The target was a CarD family transcriptional regulator from Eubacterium, possibly a single domain of it.

Target sequence: MFNVGDRVVYPMYGAGVIEGIETREVDGQELSYYVLHIPIGDLKILISKNKADILGLRALNSAEKVIDIVNNAEPIDMSNNWNLRYKENMAKLKTGDLFKITQVFKTLFLRERVKSLSSIEKKLLGTAKQIILSEIILSQDTDKSHAEELLMHGIAIPIK

Starting nanobody, numbered sequentially along the chain: QVQLQESGGGLVQAGGSLRLSCVASGRTVSDMPFVWFRQAPGKERKFVAAILSKGILEAESVKGRFTISRDNAKNTVHLQMNSLKPEDTAVYYCHSADLETLESYWGKGTQVTVSS

This is the structural model for those sequences.
Amino acid sequence: MFNVGDRVVYPMYGAGVIEGIETREVDGQELSYYVLHIPIGDLKILISKNKADILGLRALNSAEKVIDIVNNAEPIDMSNNWNLRYKENMAKLKTGDLFKITQVFKTLFLRERVKSLSSIEKKLLGTAKQIILSEIILSQDTDKSHAEELLMHGIAIPIK
Amino acid sequence: QVQLQESGGGLVQAGGSLRLSCVASGRTVSDMPFVWFRQAPGKERKFVAAILSKGILEAESVKGRFTISRDNAKNTVHLQMNSLKPEDTAVYYCHSADLETLESYWGKGTQVTVSS
Repeated sequence: MFNVGDRVVYPMYGAGVIEGIETREVDGQELSYYVLHIPIGDLKILISKNKADILGLRALNSAEKVIDIVNNAEPIDMSNNWNLRYKENMAKLKTGDLFKITQVFKTLFLRERVKSLSSIEKKLLGTAKQIILSEIILSQDTDKSHAEELLMHGIAIPIK
Repeated sequence: QVQLQESGGGLVQAGGSLRLSCVASGRTVSDMPFVWFRQAPGKERKFVAAILSKGILEAESVKGRFTISRDNAKNTVHLQMNSLKPEDTAVYYCHSADLETLESYWGKGTQVTVSS
């Protein structure tokens, strides 16, 4: 259960702030929704309070943990079969686990430098990047350009 | 070709101060990202502070105590460490990278030991 002002992460969308709680009548029933604002895309999302756990809504990671993940998540081996690769990577993003999402991001980013990604993989890369940046921005109280630089520096660390 | 060398570590009593330096050669530091990490024996390498083109970032555990800065005239990045605690004891590493090529540069580390 979350309160107004809480910083949370919504899987596939990223980190945001609960700005309010709204009640709406749906099919004769009064339902409560979190109003989530995700700054990185200026998104407002209504999330049913009674479905929040199933949807994977979670508290923001601590500032220290986010930085440790960004620096320590390593690229992973991926299938040569691009359909299987896409399914595995999408599943990792859907977990909402920042470590797994960062692994996907770093792997696809490095792969793109060697050869072109398909258009669907480029979308996956972009989604992963936006999710990671949103959690950096909120956890560190910083802006997008600063967060991008930190993420890019983190990619270089495993190449030692 | 960038080479990094840390200095300024040592033994200090709790509450004391140290100033670490990371001197770069082969390239100017004015436009490169620099990150200080630390690693205690048997522990993971942990982020301490970064100075990037767009600003400075500090680990929560060191905010208000440590300050990262550049000295472009000496091609050096510094970490001023104040109000040191025993839990700050670690080998401190300076890291930089070329964000276009993803080449990574590490110093060899400098030991900081904070006694009670």

Nothing was measured in the laboratory; every structure and every effect on binding came from a model.

The first round changed serine 53 to arginine in the starting nanobody, which served as the template, or best design so far. Ser53, in CDR2, hydrogen-bonded to the target's Glu149 through both backbone and side chain. With this substitution, the template was predicted to remain the better binder. The variant could not be placed reliably on the target. Losing the serine's short polar contact may have mattered in this setting, but the cause was uncertain.

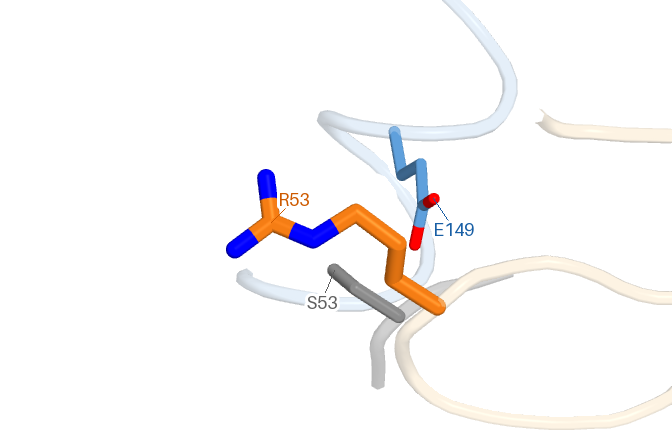
Serine 53 to arginine beside the target's Glu149, with the old side chain gray, the new one orange and target residues blue. In every panel, a dashed line is a polar contact in that particular model; only those that persist from model to model count as bonds in the text.

The second round combined leucine 52 to serine with serine 104 to aspartate. Leu52, in CDR2, rested against the target's Glu149 and Leu150, while Ser104, in CDR3, grazed its Ala156 and Ile157. The variant seemed, in the model, to bind far less strongly than the template. No dependable pose emerged. Removing a nonpolar contact and bringing a charge near nonpolar residues could each have been costly, and their effects could not be separated.

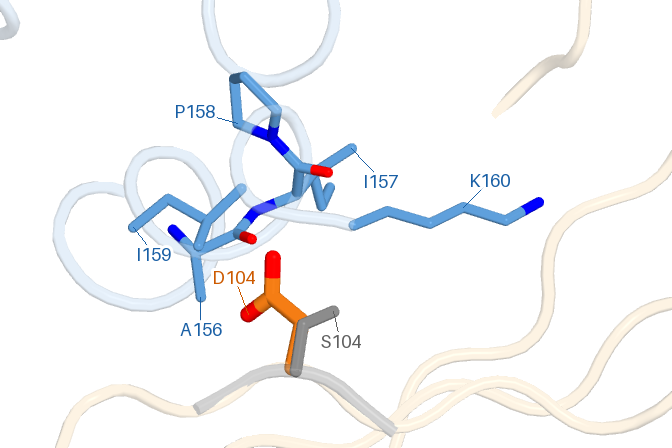
Serine 104 to aspartate, overlaid on the template's pose, near target residues Ala156 to Lys160.

Next came leucine 99 to tryptophan in CDR3, where the leucine lay against the target's Met152 and His153. Of the two designs, the template was the better predicted binder by a wide margin. The variant found no convincing position, perhaps because the rigid indole ring was too large for the space against this helix.

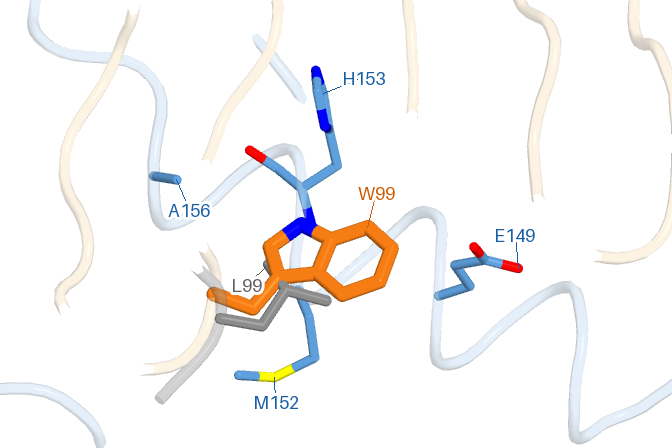
Leucine 99 to tryptophan, with the target's Glu149, Met152, His153 and Ala156.

The fourth round changed histidine 95 to threonine. This CDR3 histidine hydrogen-bonded to the target's His153 and pressed against both it and Ile157. For this binder, the substitution was predicted to help binding, and the variant became the template. Thr95 kept the hydrogen bond with a smaller side chain, which may have let the surfaces settle together differently. The binder's Phe37 shifted from Ile157 to His153, and its Arg45 bonded to the target backbone at Asn71 and Ile157, although its Pro33 lost touch with His153 and its Leu52 with Leu150.

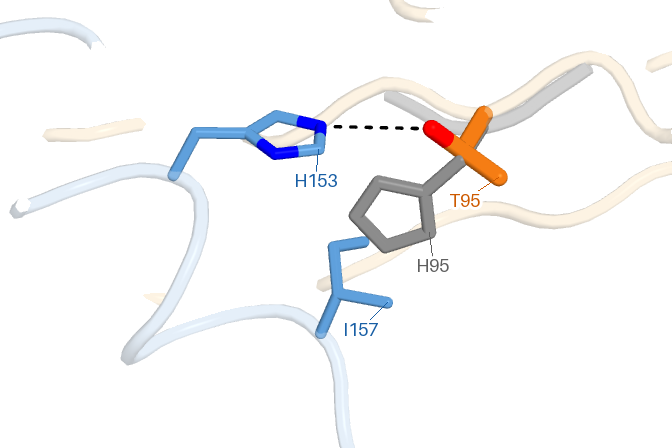
Histidine 95 to threonine, with the target's His153 and Ile157.

Serine 104 to glycine followed. In the new template, Ser104 hydrogen-bonded to the backbone of the target's Ala156 and leaned on Ile157. Once the substitution was made, the template was outperformed in the prediction, and Gly104 was carried forward. The glycine only brushed those residues. Elsewhere in CDR3, Leu102 reached the target's Phe109, while Glu100 lost a backbone bond to its Arg113. Extra room or backbone freedom may have been worth more than the serine's hydrogen bond.

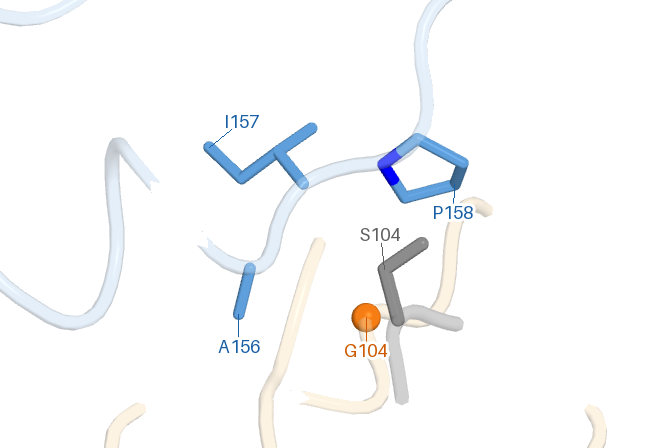
Serine 104 to glycine, with the target's Ala156, Ile157 and Pro158.

The sixth round changed glycine 55 to histidine, at a CDR2 position in faint contact with the target's His146. The variant appeared to bind less strongly than the template in the model. His55 stacked up against His146 and hydrogen-bonded to it, but the binder's Leu102 lost contact with the target's Ala156. A bulky residue here may have gained local contacts at the expense of the wider fit.

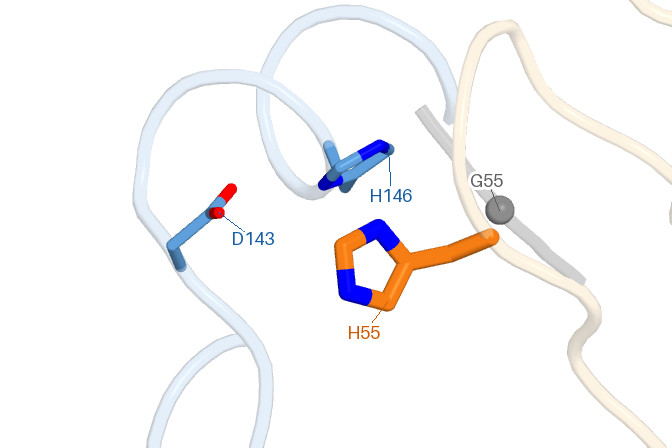
Glycine 55 to histidine, with the target's Asp143 and His146.

The seventh round paired lysine 54 to glycine with leucine 57 to isoleucine, both in CDR2. Lys54 by then only skimmed the target's His146, and Leu57 lay against its Leu150. The better predicted binder of the two designs was the variant, which became the template. Gly54 stayed at the fringe of His146, and Ile57 met the target's Gln140. Shedding a little-used lysine or reshaping the nonpolar contact might have helped, but neither could be credited alone.

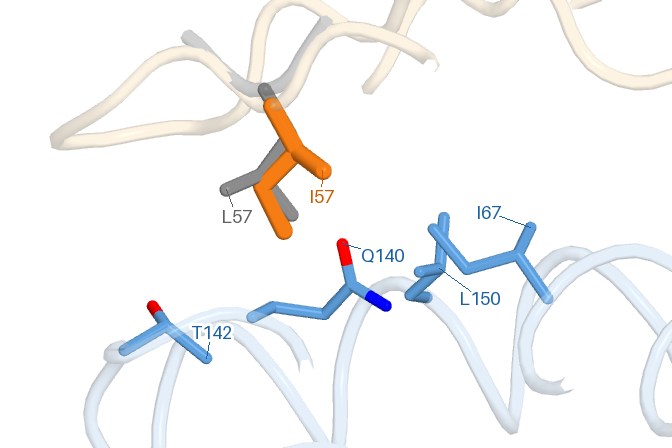
Leucine 57 to isoleucine, with the target's Ile67, Gln140, Thr142 and Leu150.

Phenylalanine 34 to valine in CDR1 was then tried with glutamate 58 to proline in CDR2. Neither original residue had a lasting contact with the target. Together, the substitutions were computed to help binding, and both were kept. The new residues also stayed clear of the target, yet the binder's Glu44 gained a hydrogen bond to the target's Asn72, Ile57 reached Thr142, and the Glu60 backbone bonded to Glu64. The benefit was probably indirect, perhaps from altered internal packing or proline's restraint of the backbone.

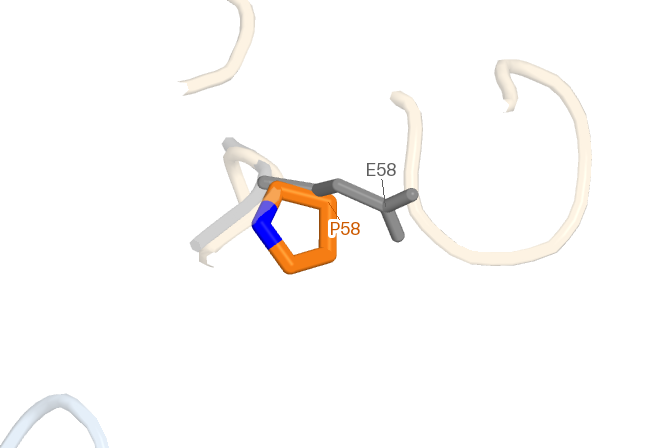
Glutamate 58 to proline, with no target residue close enough to be drawn.

The ninth round changed glutamate 100 to serine. In this template, the backbone of Glu100, in CDR3, again hydrogen-bonded to the target's Arg113. With the substitution in place, the template was roughly matched as a predicted binder, and it was retained. Ser100 held no consistent contact, and the binder's Trp106 lost touch with the target's Lys160, suggesting that neither interaction was decisive.

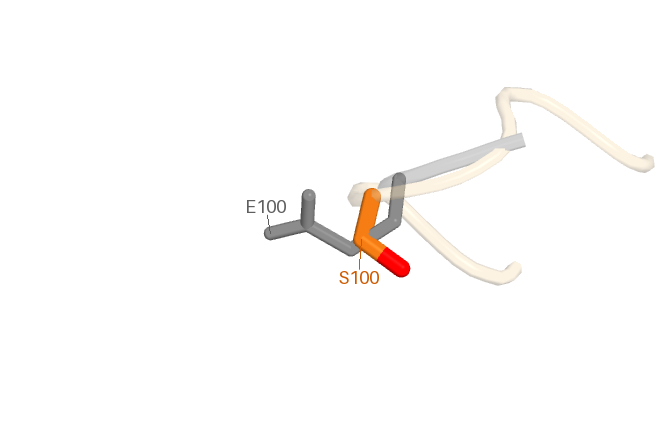
Glutamate 100 to serine, with no target residue within drawing range.

Methionine 32 to tryptophan altered a CDR1 residue that did not regularly meet the target. The modelled variant seemed to bind about as strongly as the template, which stayed in place. Trp32 likewise made no stable contact, so its added surface apparently went unused, and the binder's Ala97 slipped away from the target's His153.

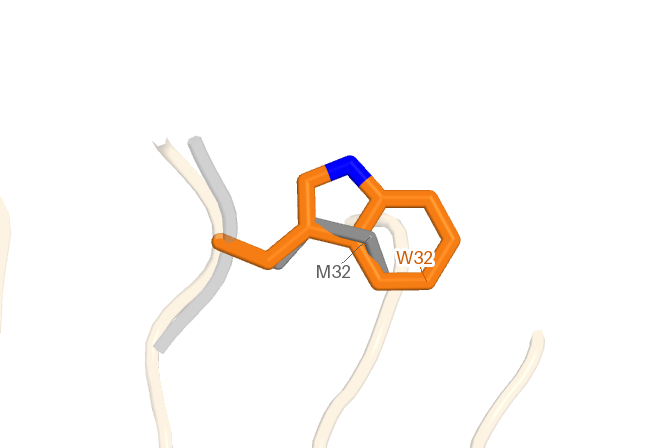
Methionine 32 to tryptophan, with no target residue near enough to show.

The eleventh round changed valine 35 to isoleucine, where the CDR1 valine sat against the target's His153. Between template and variant, the prediction favored the template. Ile35 still touched His153, but the binder's Ala97 and Leu99 no longer did. The extra methylene group may have held the histidine away from its other partners.

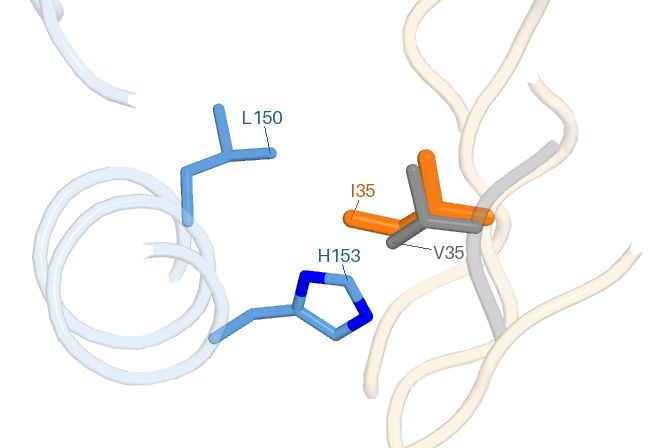
Valine 35 to isoleucine, with the target's Leu150 and His153.

Serine 96 to asparagine came next, at a CDR3 position only lightly touching the target's His153 and Ile157. The substitution was predicted to hinder binding severely. The model gave no trustworthy pose. Because the serine made so little contact, the larger amide may have acted by disturbing the base of the loop, next to Thr95.

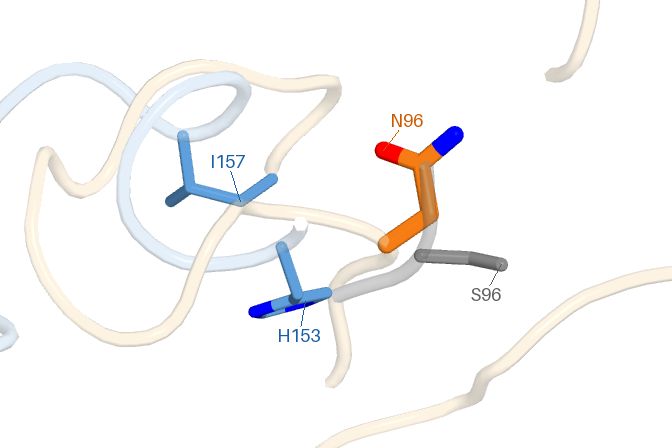
Serine 96 to asparagine, overlaid on the template's pose, with the target's His153 and Ile157.

The thirteenth round combined threonine 28 to asparagine with isoleucine 57 to asparagine. Thr28, in CDR1, had no regular target partner, whereas Ile57 nestled against the target's Gln140, Thr142 and Leu150. After these substitutions, the template remained the stronger predicted binder. Asn28 stayed out of contact, and Asn57 merely grazed Gln140, His146 and Leu150. The binder's Lys46 gained contact with the target's Asp68, but Glu60 lost its bond to Glu64 and Ala97 its contact with His153. A polar amide probably suited position 57 poorly, although the change was not tested alone.

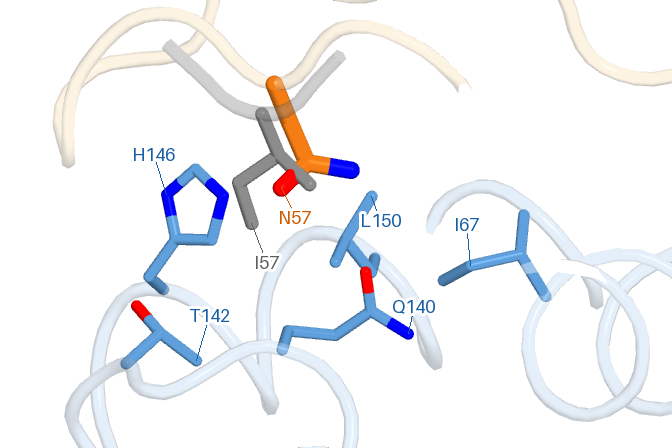
Isoleucine 57 to asparagine, with the target's Ile67, Gln140, Thr142, His146 and Leu150.

Serine 53 to arginine then returned, accompanied by isoleucine 56 to threonine. Ser53 still hydrogen-bonded to the target's Glu149, and Ile56 had no persistent contact. In the model, the variant appeared to bind about as strongly as the template, and it was not adopted. Arg53 lay along Glu149, with its backbone bonding to that residue and His146, while Thr56 remained uninvolved. The contrast with the first round suggested that tolerance of arginine depended on the surrounding sequence.

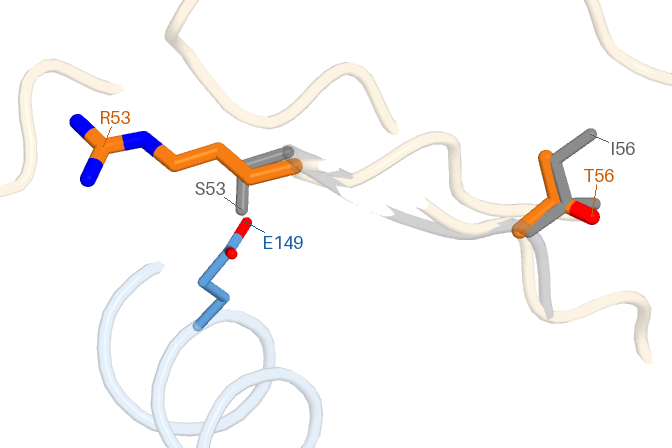
Serine 53 to arginine and isoleucine 56 to threonine, with the target's Glu149.

The fifteenth round joined valine 29 to isoleucine with isoleucine 57 to leucine. Val29, in CDR1, did not engage the target, and Ile57 contacted its Gln140, Thr142 and Leu150. Neither design was clearly the better predicted binder, so the template stood. Ile29 stayed off the interface, while Leu57 kept Gln140 and Leu150 but not Thr142. Position 57 seemed to accept either branched nonpolar residue, hinting that the seventh round's gain owed something to Gly54.

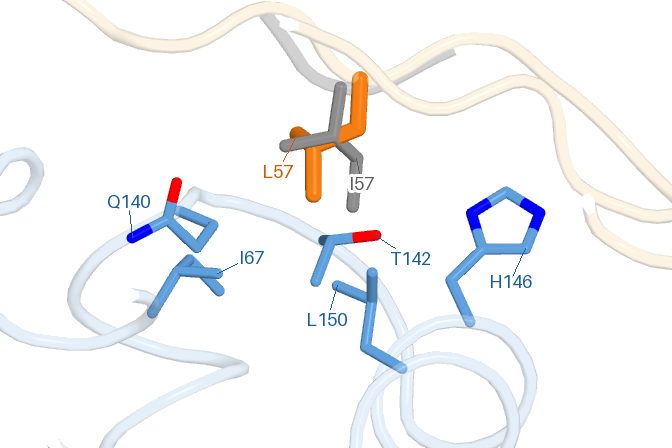
Isoleucine 57 to leucine, with the target's Ile67, Gln140, Thr142, His146 and Leu150.

Glutamate 103 to phenylalanine replaced a CDR3 residue in marginal contact with the target's Ala156. The substitution was about neutral for predicted binding and was not kept. Phe103 made the same glancing contact, so this position probably lay too far out for charge or aromatic bulk to matter much.

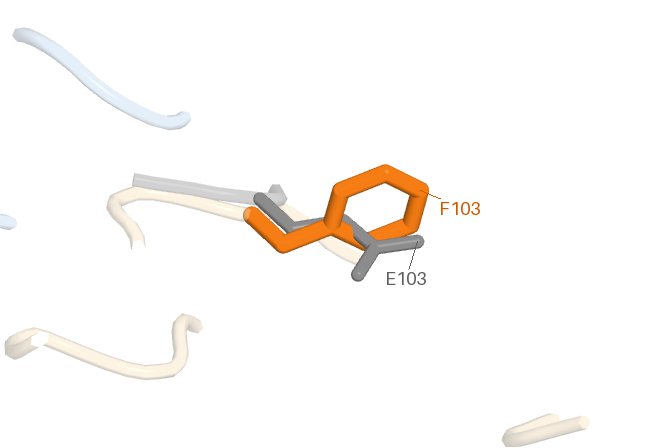
Glutamate 103 to phenylalanine, with no target residue close enough to appear.

The seventeenth round combined serine 53 to arginine with glycine 55 to alanine. Ser53 bonded to the target's Glu149, and Gly55 brushed its His146. With both substitutions, the template was approximately matched in the prediction and again stayed. Arg53 formed a salt bridge with Glu149 and backbone bonds to it and His146. Ala55 settled against His146, while the binder's Trp106 lost the target's Lys160. The salt bridge may simply have compensated for the serine's side-chain bond.

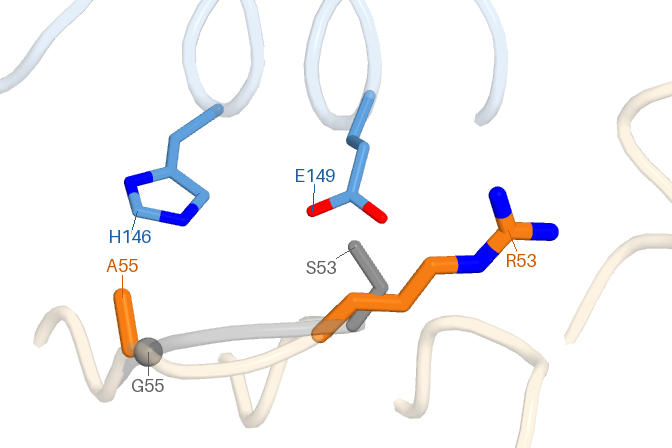
Serine 53 to arginine and glycine 55 to alanine, with the target's His146 and Glu149.

The eighteenth round paired alanine 59 to tyrosine with serine 96 to glycine. Ala59, in CDR2, just reached the target's Glu64, and Ser96 its His153 and Ile157. The variant seemed, by prediction, to bind less strongly than the template. Tyr59 lay against Glu64 and Asp68 and hydrogen-bonded to the latter, the binder's Gly54 backbone bonded to the target's His146, and Gly96 remained peripheral. However, the binder's Glu44, Ile57 and Glu60 lost their respective contacts with Asn72, Thr142 and Glu64, the very ones gained in the eighth round. The tyrosine may have displaced this edge of the interface, or the glycine may have loosened CDR3.

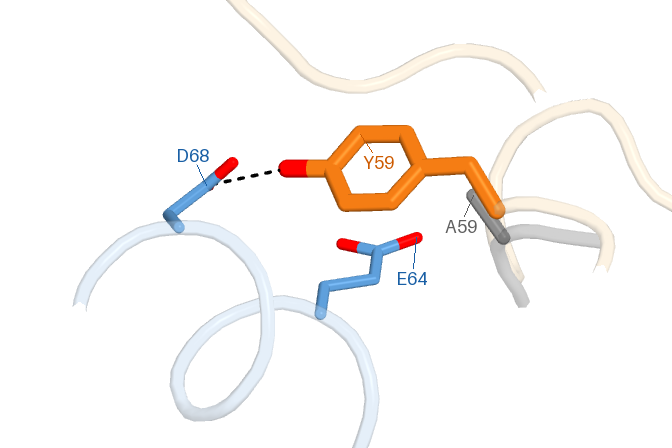
Alanine 59 to tyrosine, with the target's Glu64 and Asp68.

The best design overall was the template from the eighth round, predicted to bind far better than the starting nanobody through a confidently modelled interface. It carried Val34, Gly54, Ile57, Pro58, Thr95 and Gly104.

Final sequence: QVQLQESGGGLVQAGGSLRLSCVASGRTVSDMPVVWFRQAPGKERKFVAAILSGGIIPAESVKGRFTISRDNAKNTVHLQMNSLKPEDTAVYYCTSADLETLEGYWGKGTQVTVSS

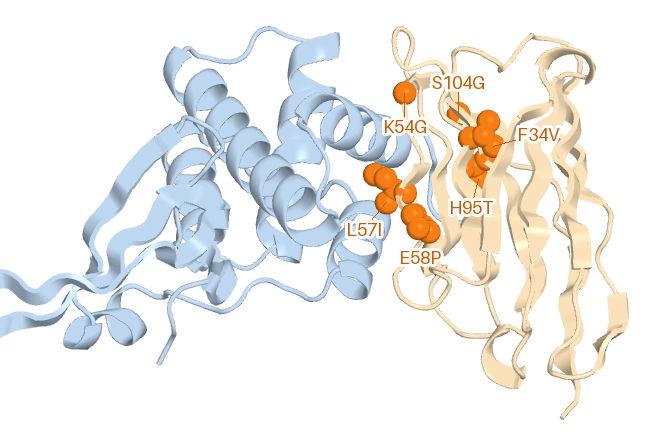
The final complex, with the target pale blue, the binder pale orange and the side chains that differ from the start as orange spheres.

The predictions favored a close fit around the target's His153, with a small hydrogen-bonding threonine at binder position 95 and nonpolar support from Pro33, Val35, Phe37, Ala97 and Leu99. Along the same helix, they favored designs with Leu52 and a branched nonpolar residue at 57 covering the target's Leu150, and with Ser53 bonding to its Glu149. In CDR3, glycine was preferred at 104, with Leu102 against the target's Phe109, Arg113 and Ala156. Gly54, Val34 and Pro58 were supported only as members of paired substitutions.

The framework also carried much of the modelled interface. The binder's Lys46 formed a salt bridge with the target's Asp68, Phe47 covered Ile67, polar residues at 44, 45, 60 and 61 bonded to Asn72 or Glu64, and Trp106 lay along Ile157 and Lys160.

The predictions argued against the larger residues tried at binder positions 35, 96 and 99, and against histidine at 55. Less certainly, since they came in pairs, they disfavored polar replacements at 52 and 57, aspartate at 104, tyrosine at 59 and glycine at 96. Aromatic bulk at 32 or 103 brought no predicted gain, and a new hydrogen bond or salt bridge was no guarantee of one. Overall, the model favored compact side chains that let the whole binding face sit against the target.